User: Which surface does this minibinder cover on its target, a bacterial four helix bundle protein?

Target sequence: MSGFKRFEDIQAWQLGRELTRRVYEVTREGAFSRDFGLRDQIQRAAVSITSNIAEGFERRSPAEFARFLLIARGSSGEVRSQLYAALDLGYIDRETFDELSRLASRISGATGALAHHNRNRTGRVSEDESDLYLVPGTPYPTTE

Starting binder: SRDEEEMRFLYRMFRRALRTRDDEDINFIQGKINLMLQDAERDGNPELARAVRDLRDRFNREFLGR

The two are predicted to dock like this:
Amino acid sequence: MSGFKRFEDIQAWQLGRELTRRVYEVTREGAFSRDFGLRDQIQRAAVSITSNIAEGFERRSPAEFARFLLIARGSSGEVRSQLYAALDLGYIDRETFDELSRLASRISGATGALAHHNRNRTGRVSEDESDLYLVPGTPYPTTE
Amino acid sequence: SRDEEEMRFLYRMFRRALRTRDDEDINFIQGKINLMLQDAERDGNPELARAVRDLRDRFNREFLGR
């Protein structure tokens, strides 16, 4: 893992730590704290971001690290999806939703970039479709 | 070369971020810029480092107001 000596130095991990802190803050208050199902799911998804980044890094294999980074990116998508539910149910206001959604999007971009970067260091870069699958939320090109 | 392929990919993603203005696209390209520059400077590749810095400066002007 050239470029990083510890997973604590990775921006994606730091952002995931912050998102986890914010998720626990909002889920411990009011009606959100009493919705055990949604609360537990969003908390687990947030924690999975940092857990997967850390585990992937400690595998000391760029290919394994890339794989775990994409799993962490998926967890950030779970959090973003669950924030919509929290907004719709009135558990968080629009300002909180926007802040946390933006943070989840930052994590998605950062994990995607780092995963792509680690694949390229193994010397295997599939053109077009592999790159499109690494970029979050991107419509893939159509031939029509 | 691989560096040329990486730079072409980076420009393609930069243009996509310009078109979409999507936070995930912007954050992805920012992450790639930082990682490629870090590697180029560490590996002593000044031509690549210069190319990546030029794109970083364009990115900063376009998305960060600098």

Expert: It mainly covers one helical face, running from target Arg102 past Gly112 and Ala113 to His116, His117 and Arg121, with adjoining contacts at target Phe4 and Val135. None of these binders has been made or assayed, so all structures and binding effects are predictions.

User: What does p.Arg2Glu/p.Phe28Leu do to the binder?

Expert: Binder Arg2 hydrogen-bonds to the backbone of target Asn120, while Phe28, in the binder's second helix, lies against target Gly112, Ala113, His116 and Val135. This candidate ranks far worse than the start and has no reliable docked structure. Leucine may cover that flat patch poorly, but the two effects cannot be separated.

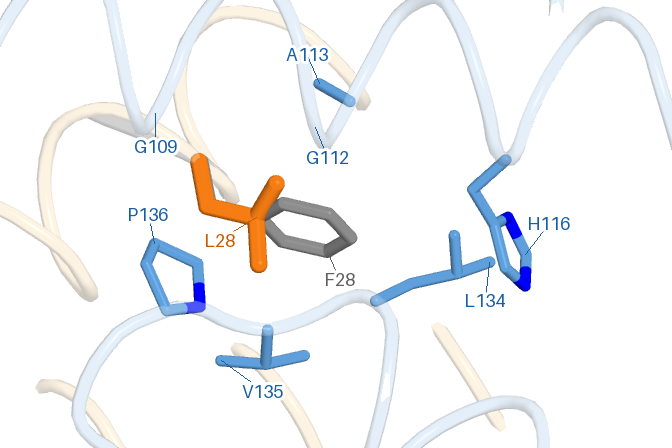
The p.Phe28Leu mutation overlaid on the earlier pose, old side chain gray and new orange, with target residues including Gly112, Ala113 and His116 in blue. In every panel, a dashed line is a polar contact in that particular model; the text counts only contacts that most of the models share.

User: What about p.Arg16Lys?

Expert: Arg16, in the binder's first helix, grazes target Pro136, Gly137 and Thr138. The mutation is predicted to strengthen binding, and this candidate becomes the working design. Lysine only brushes target Tyr140, but the binder shifts: its Asp23, Glu24 and Asn27 gain contacts with target Arg102, Arg73 and Gly109, respectively. The benefit may therefore be indirect.

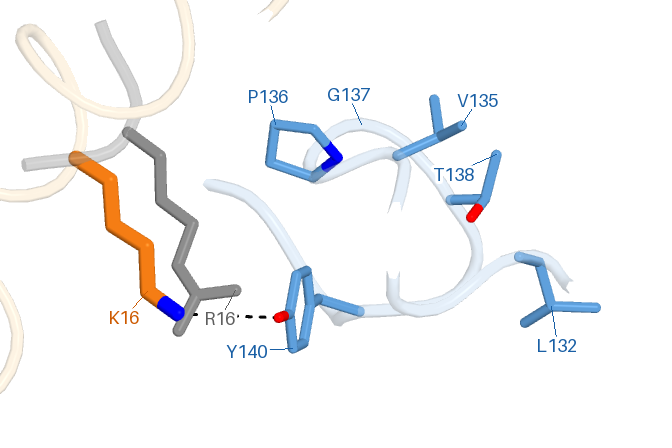
The p.Arg16Lys mutation beside target Pro136, Gly137, Thr138 and Tyr140.

User: And p.Asp23Pro?

Expert: Binder Asp23 rests against target Arg102 and forms a salt bridge with it. Proline ranks worse than the working design. Its placement is uncertain, but losing the negative charge is a plausible cause.

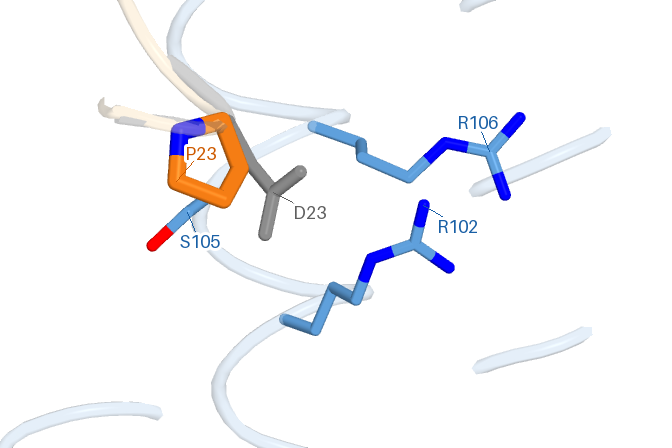
The p.Asp23Pro mutation on the earlier pose, near target Arg102, Ser105 and Arg106.

User: How does p.Arg2Glu/p.Asp43Glu fare?

Expert: Binder Arg2 now lacks a steady partner, while binder Asp43 pairs with target Arg121. The combination is expected to reduce affinity sharply. No dependable complex emerges, and since glutamate keeps the charge at position 43, the old contacts do not explain the drop.

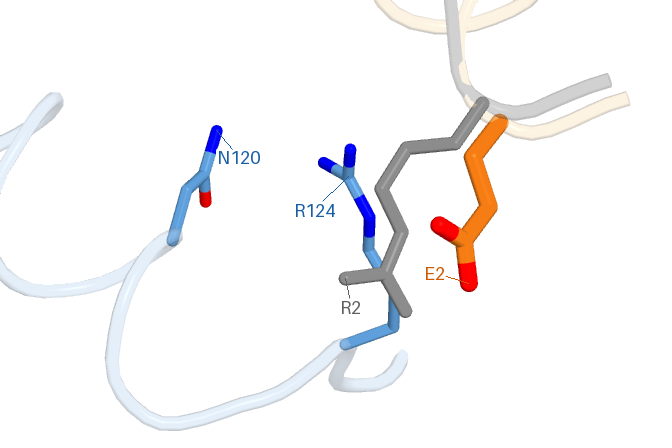
The p.Arg2Glu mutation with target Asn120 and Arg124.

User: What happens with p.Met36Asn/p.Asp43Gly?

Expert: Binder Met36 skims target His117, and binder Asp43 has its bridge to target Arg121. This candidate ranks far worse, with no trustworthy binding geometry. Asparagine and glycine both favor helices less than the residues they replace, so the second helix may be destabilized.

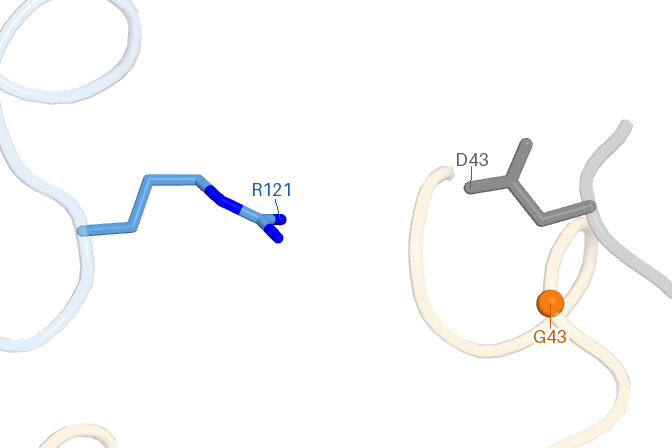
The p.Asp43Gly mutation with target Arg121.

User: How about p.Asp23Phe?

Expert: This replaces the aspartate paired with target Arg102, and it is predicted to weaken binding greatly. The binder cannot be placed with confidence. As with proline, the likely problem is that nothing here complements the arginine's charge, and the ring's bulk may add to the cost.

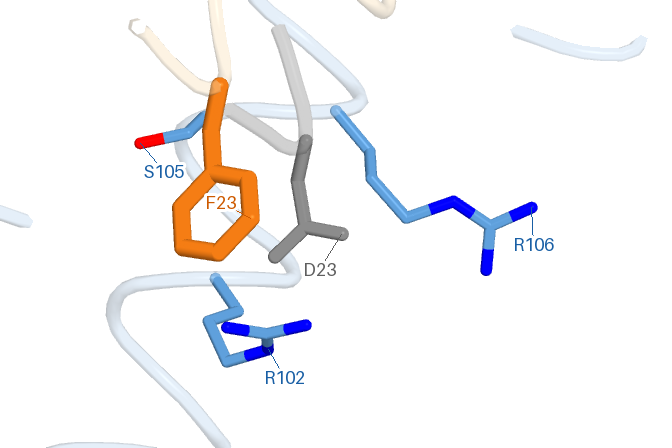
The p.Asp23Phe mutation near target Arg102, Ser105 and Arg106.

User: What does p.Phe9Trp do?

Expert: Phe9, in the binder's first helix, sits against target His116 and Val135. Tryptophan is predicted to diminish binding. It keeps only the histidine contact, while binder Asn27 loses target Gly109 and binder Asp43 loses its salt bridge. The larger ring may disturb how the helices settle.

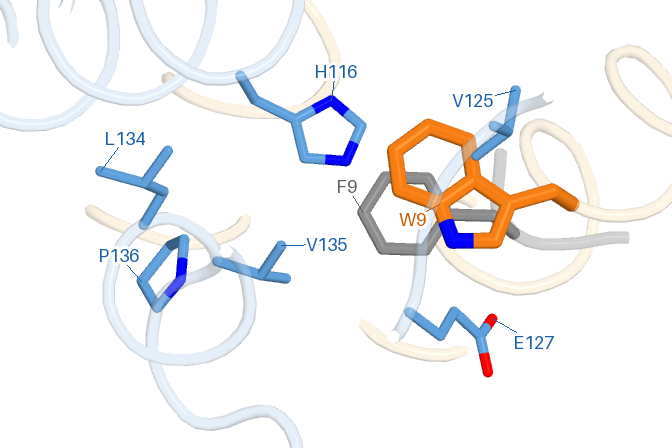
The p.Phe9Trp mutation among target His116, Leu134, Val135 and Pro136.

User: And p.Lys32Arg/p.Asp43Gln?

Expert: Binder Lys32 touches target Ala113 and hydrogen-bonds to target His116 and His117; binder Asp43 pairs with target Arg121. Together the mutations are predicted to be very harmful, leaving the docking unresolved. Arginine's broad tip may fit the histidines poorly, though neither change is isolated.

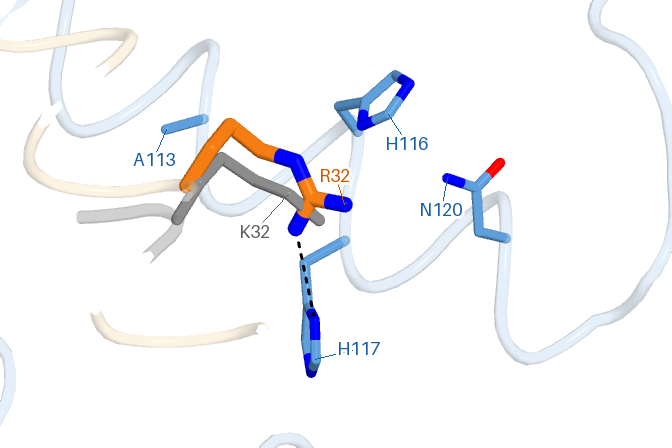
The p.Lys32Arg mutation beside target Ala113, His116 and His117.

User: What comes of p.Glu6Asp?

Expert: Binder Glu6 only just reaches target Asn120. Shortening it is predicted to be harmless, ranking about level, and the working design stays as it is. Aspartate finds no steady partner. Binder Asp43 also loses its bridge to target Arg121, which suggests that this pairing is dispensable.

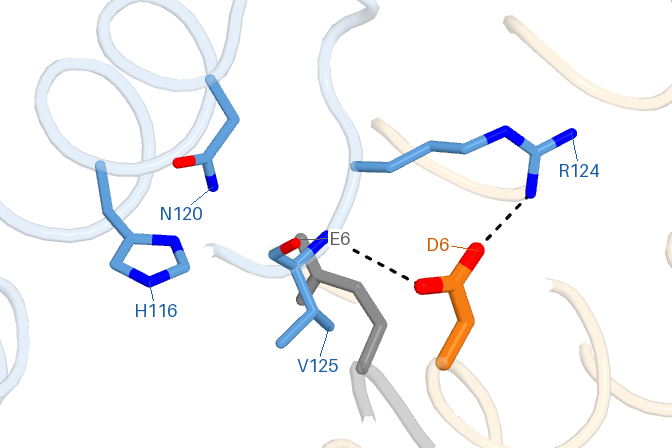
The p.Glu6Asp mutation near target His116, Asn120 and Arg124.

User: What about p.Glu6His/p.Phe9Ser?

Expert: Binder Glu6 grazes target Asn120, and binder Phe9 covers target His116 and Val135. The candidate ranks far worse and yields no credible complex. Trading a contacting ring for a small polar group is a likely cause, although the new histidine could contribute.

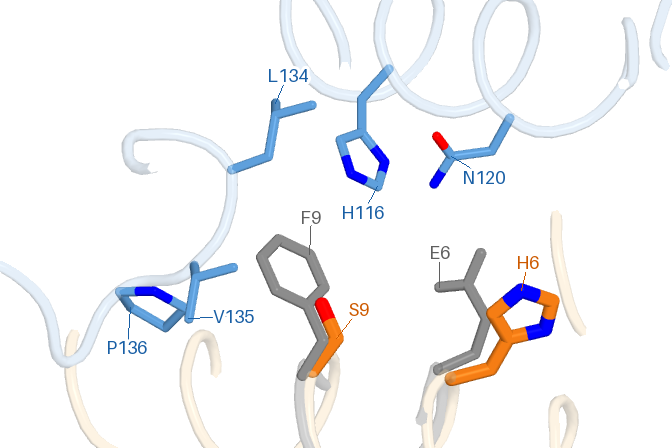
The p.Glu6His/p.Phe9Ser pair on the earlier pose, with target His116, Asn120 and Val135.

User: How does p.Gly31Thr fare?

Expert: Gly31, in the binder's second helix, makes scant contact with target Ala113. Threonine is predicted to boost binding greatly and joins the working design. It nestles against target Ala110 and Ala113 and hydrogen-bonds to target Gln11. Filling that space probably outweighs two lost contacts, binder Asn27 with target Gly109 and binder Phe28 with target His116.

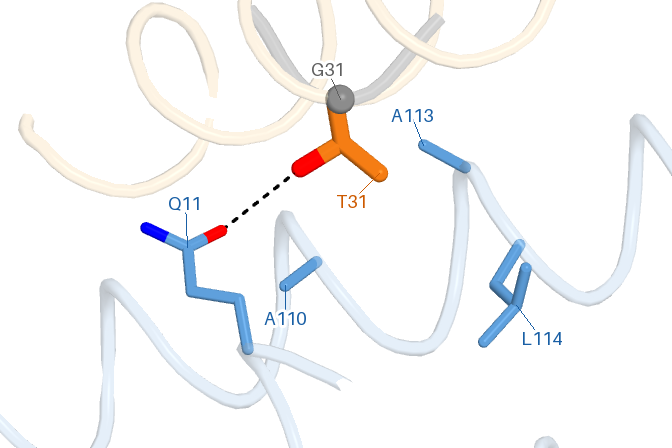
The p.Gly31Thr mutation among target Gln11, Ala110, Ala113 and Leu114.

User: And p.Lys32Tyr?

Expert: Binder Lys32 lies along target His116 and hydrogen-bonds to both it and His117. The mutation is expected to reduce affinity. The binder shifts, and tyrosine touches target Ala113 and both histidines without those bonds, so packing alone seems an inadequate substitute.

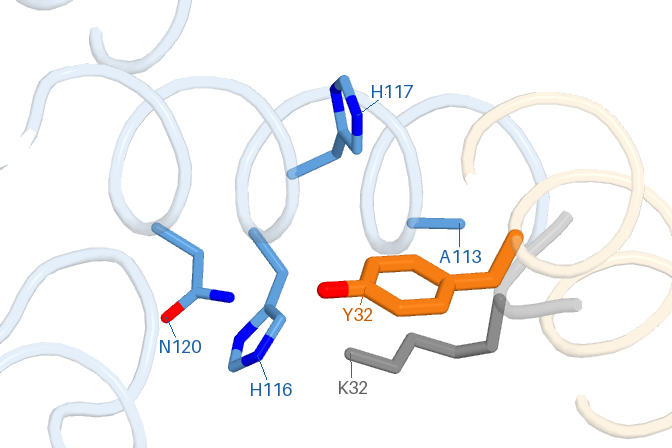
The p.Lys32Tyr mutation beside target Ala113, His116 and His117.

User: What happens with p.Asp23Tyr/p.Phe28Met?

Expert: Binder Asp23 pairs with target Arg102, and binder Phe28 now covers target Gly109, Gly112 and Ala113. This candidate ranks far worse. In a shifted pose, tyrosine meets the arginine without a salt bridge, methionine misses target Gly112, and binder Lys32 loses its hydrogen bond to target His116. Any of these losses could matter.

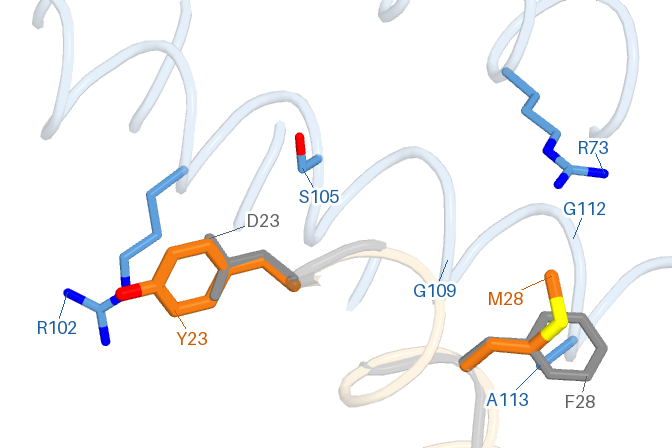
The p.Asp23Tyr/p.Phe28Met pair, old binder overlaid on the new pose, with target Arg102, Gly109, Gly112 and Ala113.

User: How about p.Asn27Arg/p.Phe28Leu?

Expert: Binder Asn27 leans on target Arg106, beside binder Phe28 on its glycine-rich patch. A large loss of affinity is predicted, with no reliable placement. The new arginine may repel target Arg106, and leucine may again cover less than the ring.

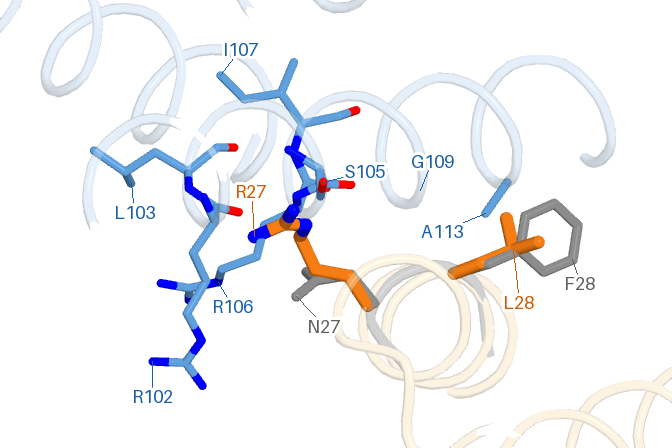
The p.Asn27Arg/p.Phe28Leu pair on the earlier pose, near target Arg106, Gly109 and Ala113.

User: What does p.Phe9Ala do?

Expert: In the working design, Phe9 rests on target His116. Alanine is predicted to weaken binding severely. It makes no lasting contact, and a regained hydrogen bond from binder Arg2 to the backbone of target Asn120 does not compensate. Taken with tryptophan and serine, this suggests that the site prefers a ring of phenylalanine's size.

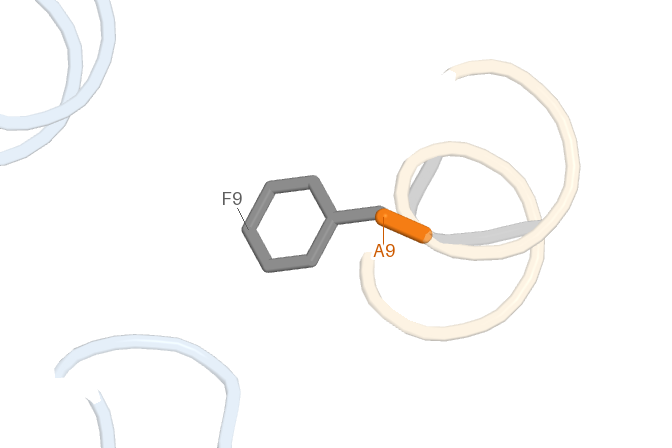
The p.Phe9Ala mutation, old binder overlaid on the new pose, with no target residue near enough to draw.

User: And p.Phe28Gln/p.Leu35Phe?

Expert: Binder Phe28 covers target Gly109, Gly112 and Ala113, while binder Leu35 tucks among target Phe4, Leu114 and His117. The pair ranks far worse, and its docking is uncertain. Glutamine may be too polar for the flat patch, or phenylalanine too large for leucine's niche.

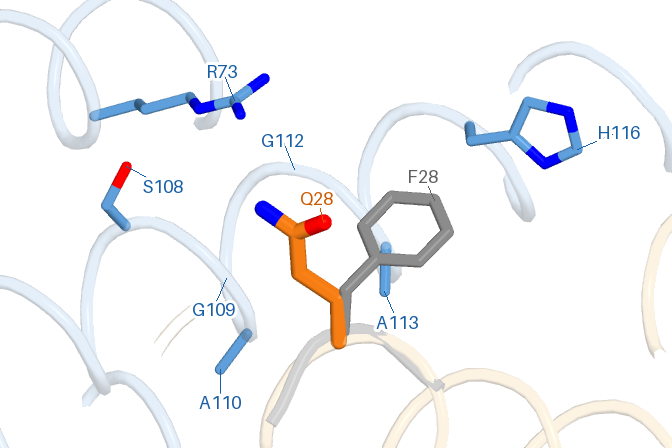
The p.Phe28Gln mutation on the earlier pose, with target Gly109, Gly112 and Ala113.

User: What about p.Asn27Ala/p.Gln30Ser?

Expert: Binder Asn27 contacts target Arg106, and binder Gln30 has no steady partner. The pair is expected to enhance affinity and enters the working design. Alanine touches target Arg106 and Gly109, serine remains unengaged, and binder Thr31 loses its hydrogen bond to target Gln11. A small, helix-favoring alanine may fit more snugly, but neither mutation can take sole credit.

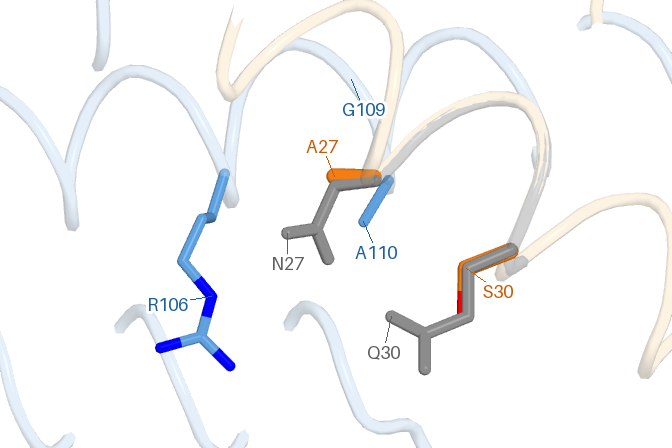
The p.Asn27Ala/p.Gln30Ser pair, old binder overlaid on the new pose, near target Arg106, Gly109 and Ala110.

User: Which design ranks best overall?

Expert: The one carrying p.Arg16Lys/p.Asn27Ala/p.Gln30Ser/p.Gly31Thr, which ranks far better than the start and has a confidently predicted interface.

Its sequence: SRDEEEMRFLYRMFRKALRTRDDEDIAFISTKINLMLQDAERDGNPELARAVRDLRDRFNREFLGR

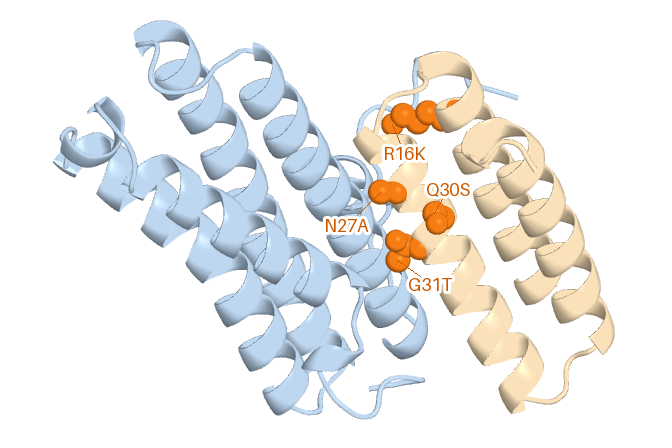
The whole final complex, target pale blue and binder pale orange, with side chains that differ from the start as orange spheres.

User: What does this target want from a binder?

Expert: The predictions favor a helix fitted closely over the target's glycines and alanines, with the flat ring of binder Phe28 flanked by compact Ala27 and Thr31. The threonine's packing appears to matter more than its hydrogen bond. Around this center, they favor acidic Asp23 facing target Arg102, Lys32 donating hydrogen bonds to target His116 and His117, aliphatic Leu35 against target Phe4 and Leu114, and aromatic Phe9 on target His116 and Val135. At the edge, lysine is preferred to arginine at binder position 16.

They disfavor removing the binder's charge at 23, shrinking or enlarging its ring at 9, and placing tyrosine at 32. Replacing binder Phe28 or Leu35, or introducing Glu2, Arg27 or helix-weakening residues at 36 and 43, also looks risky, although that evidence comes only from paired mutations.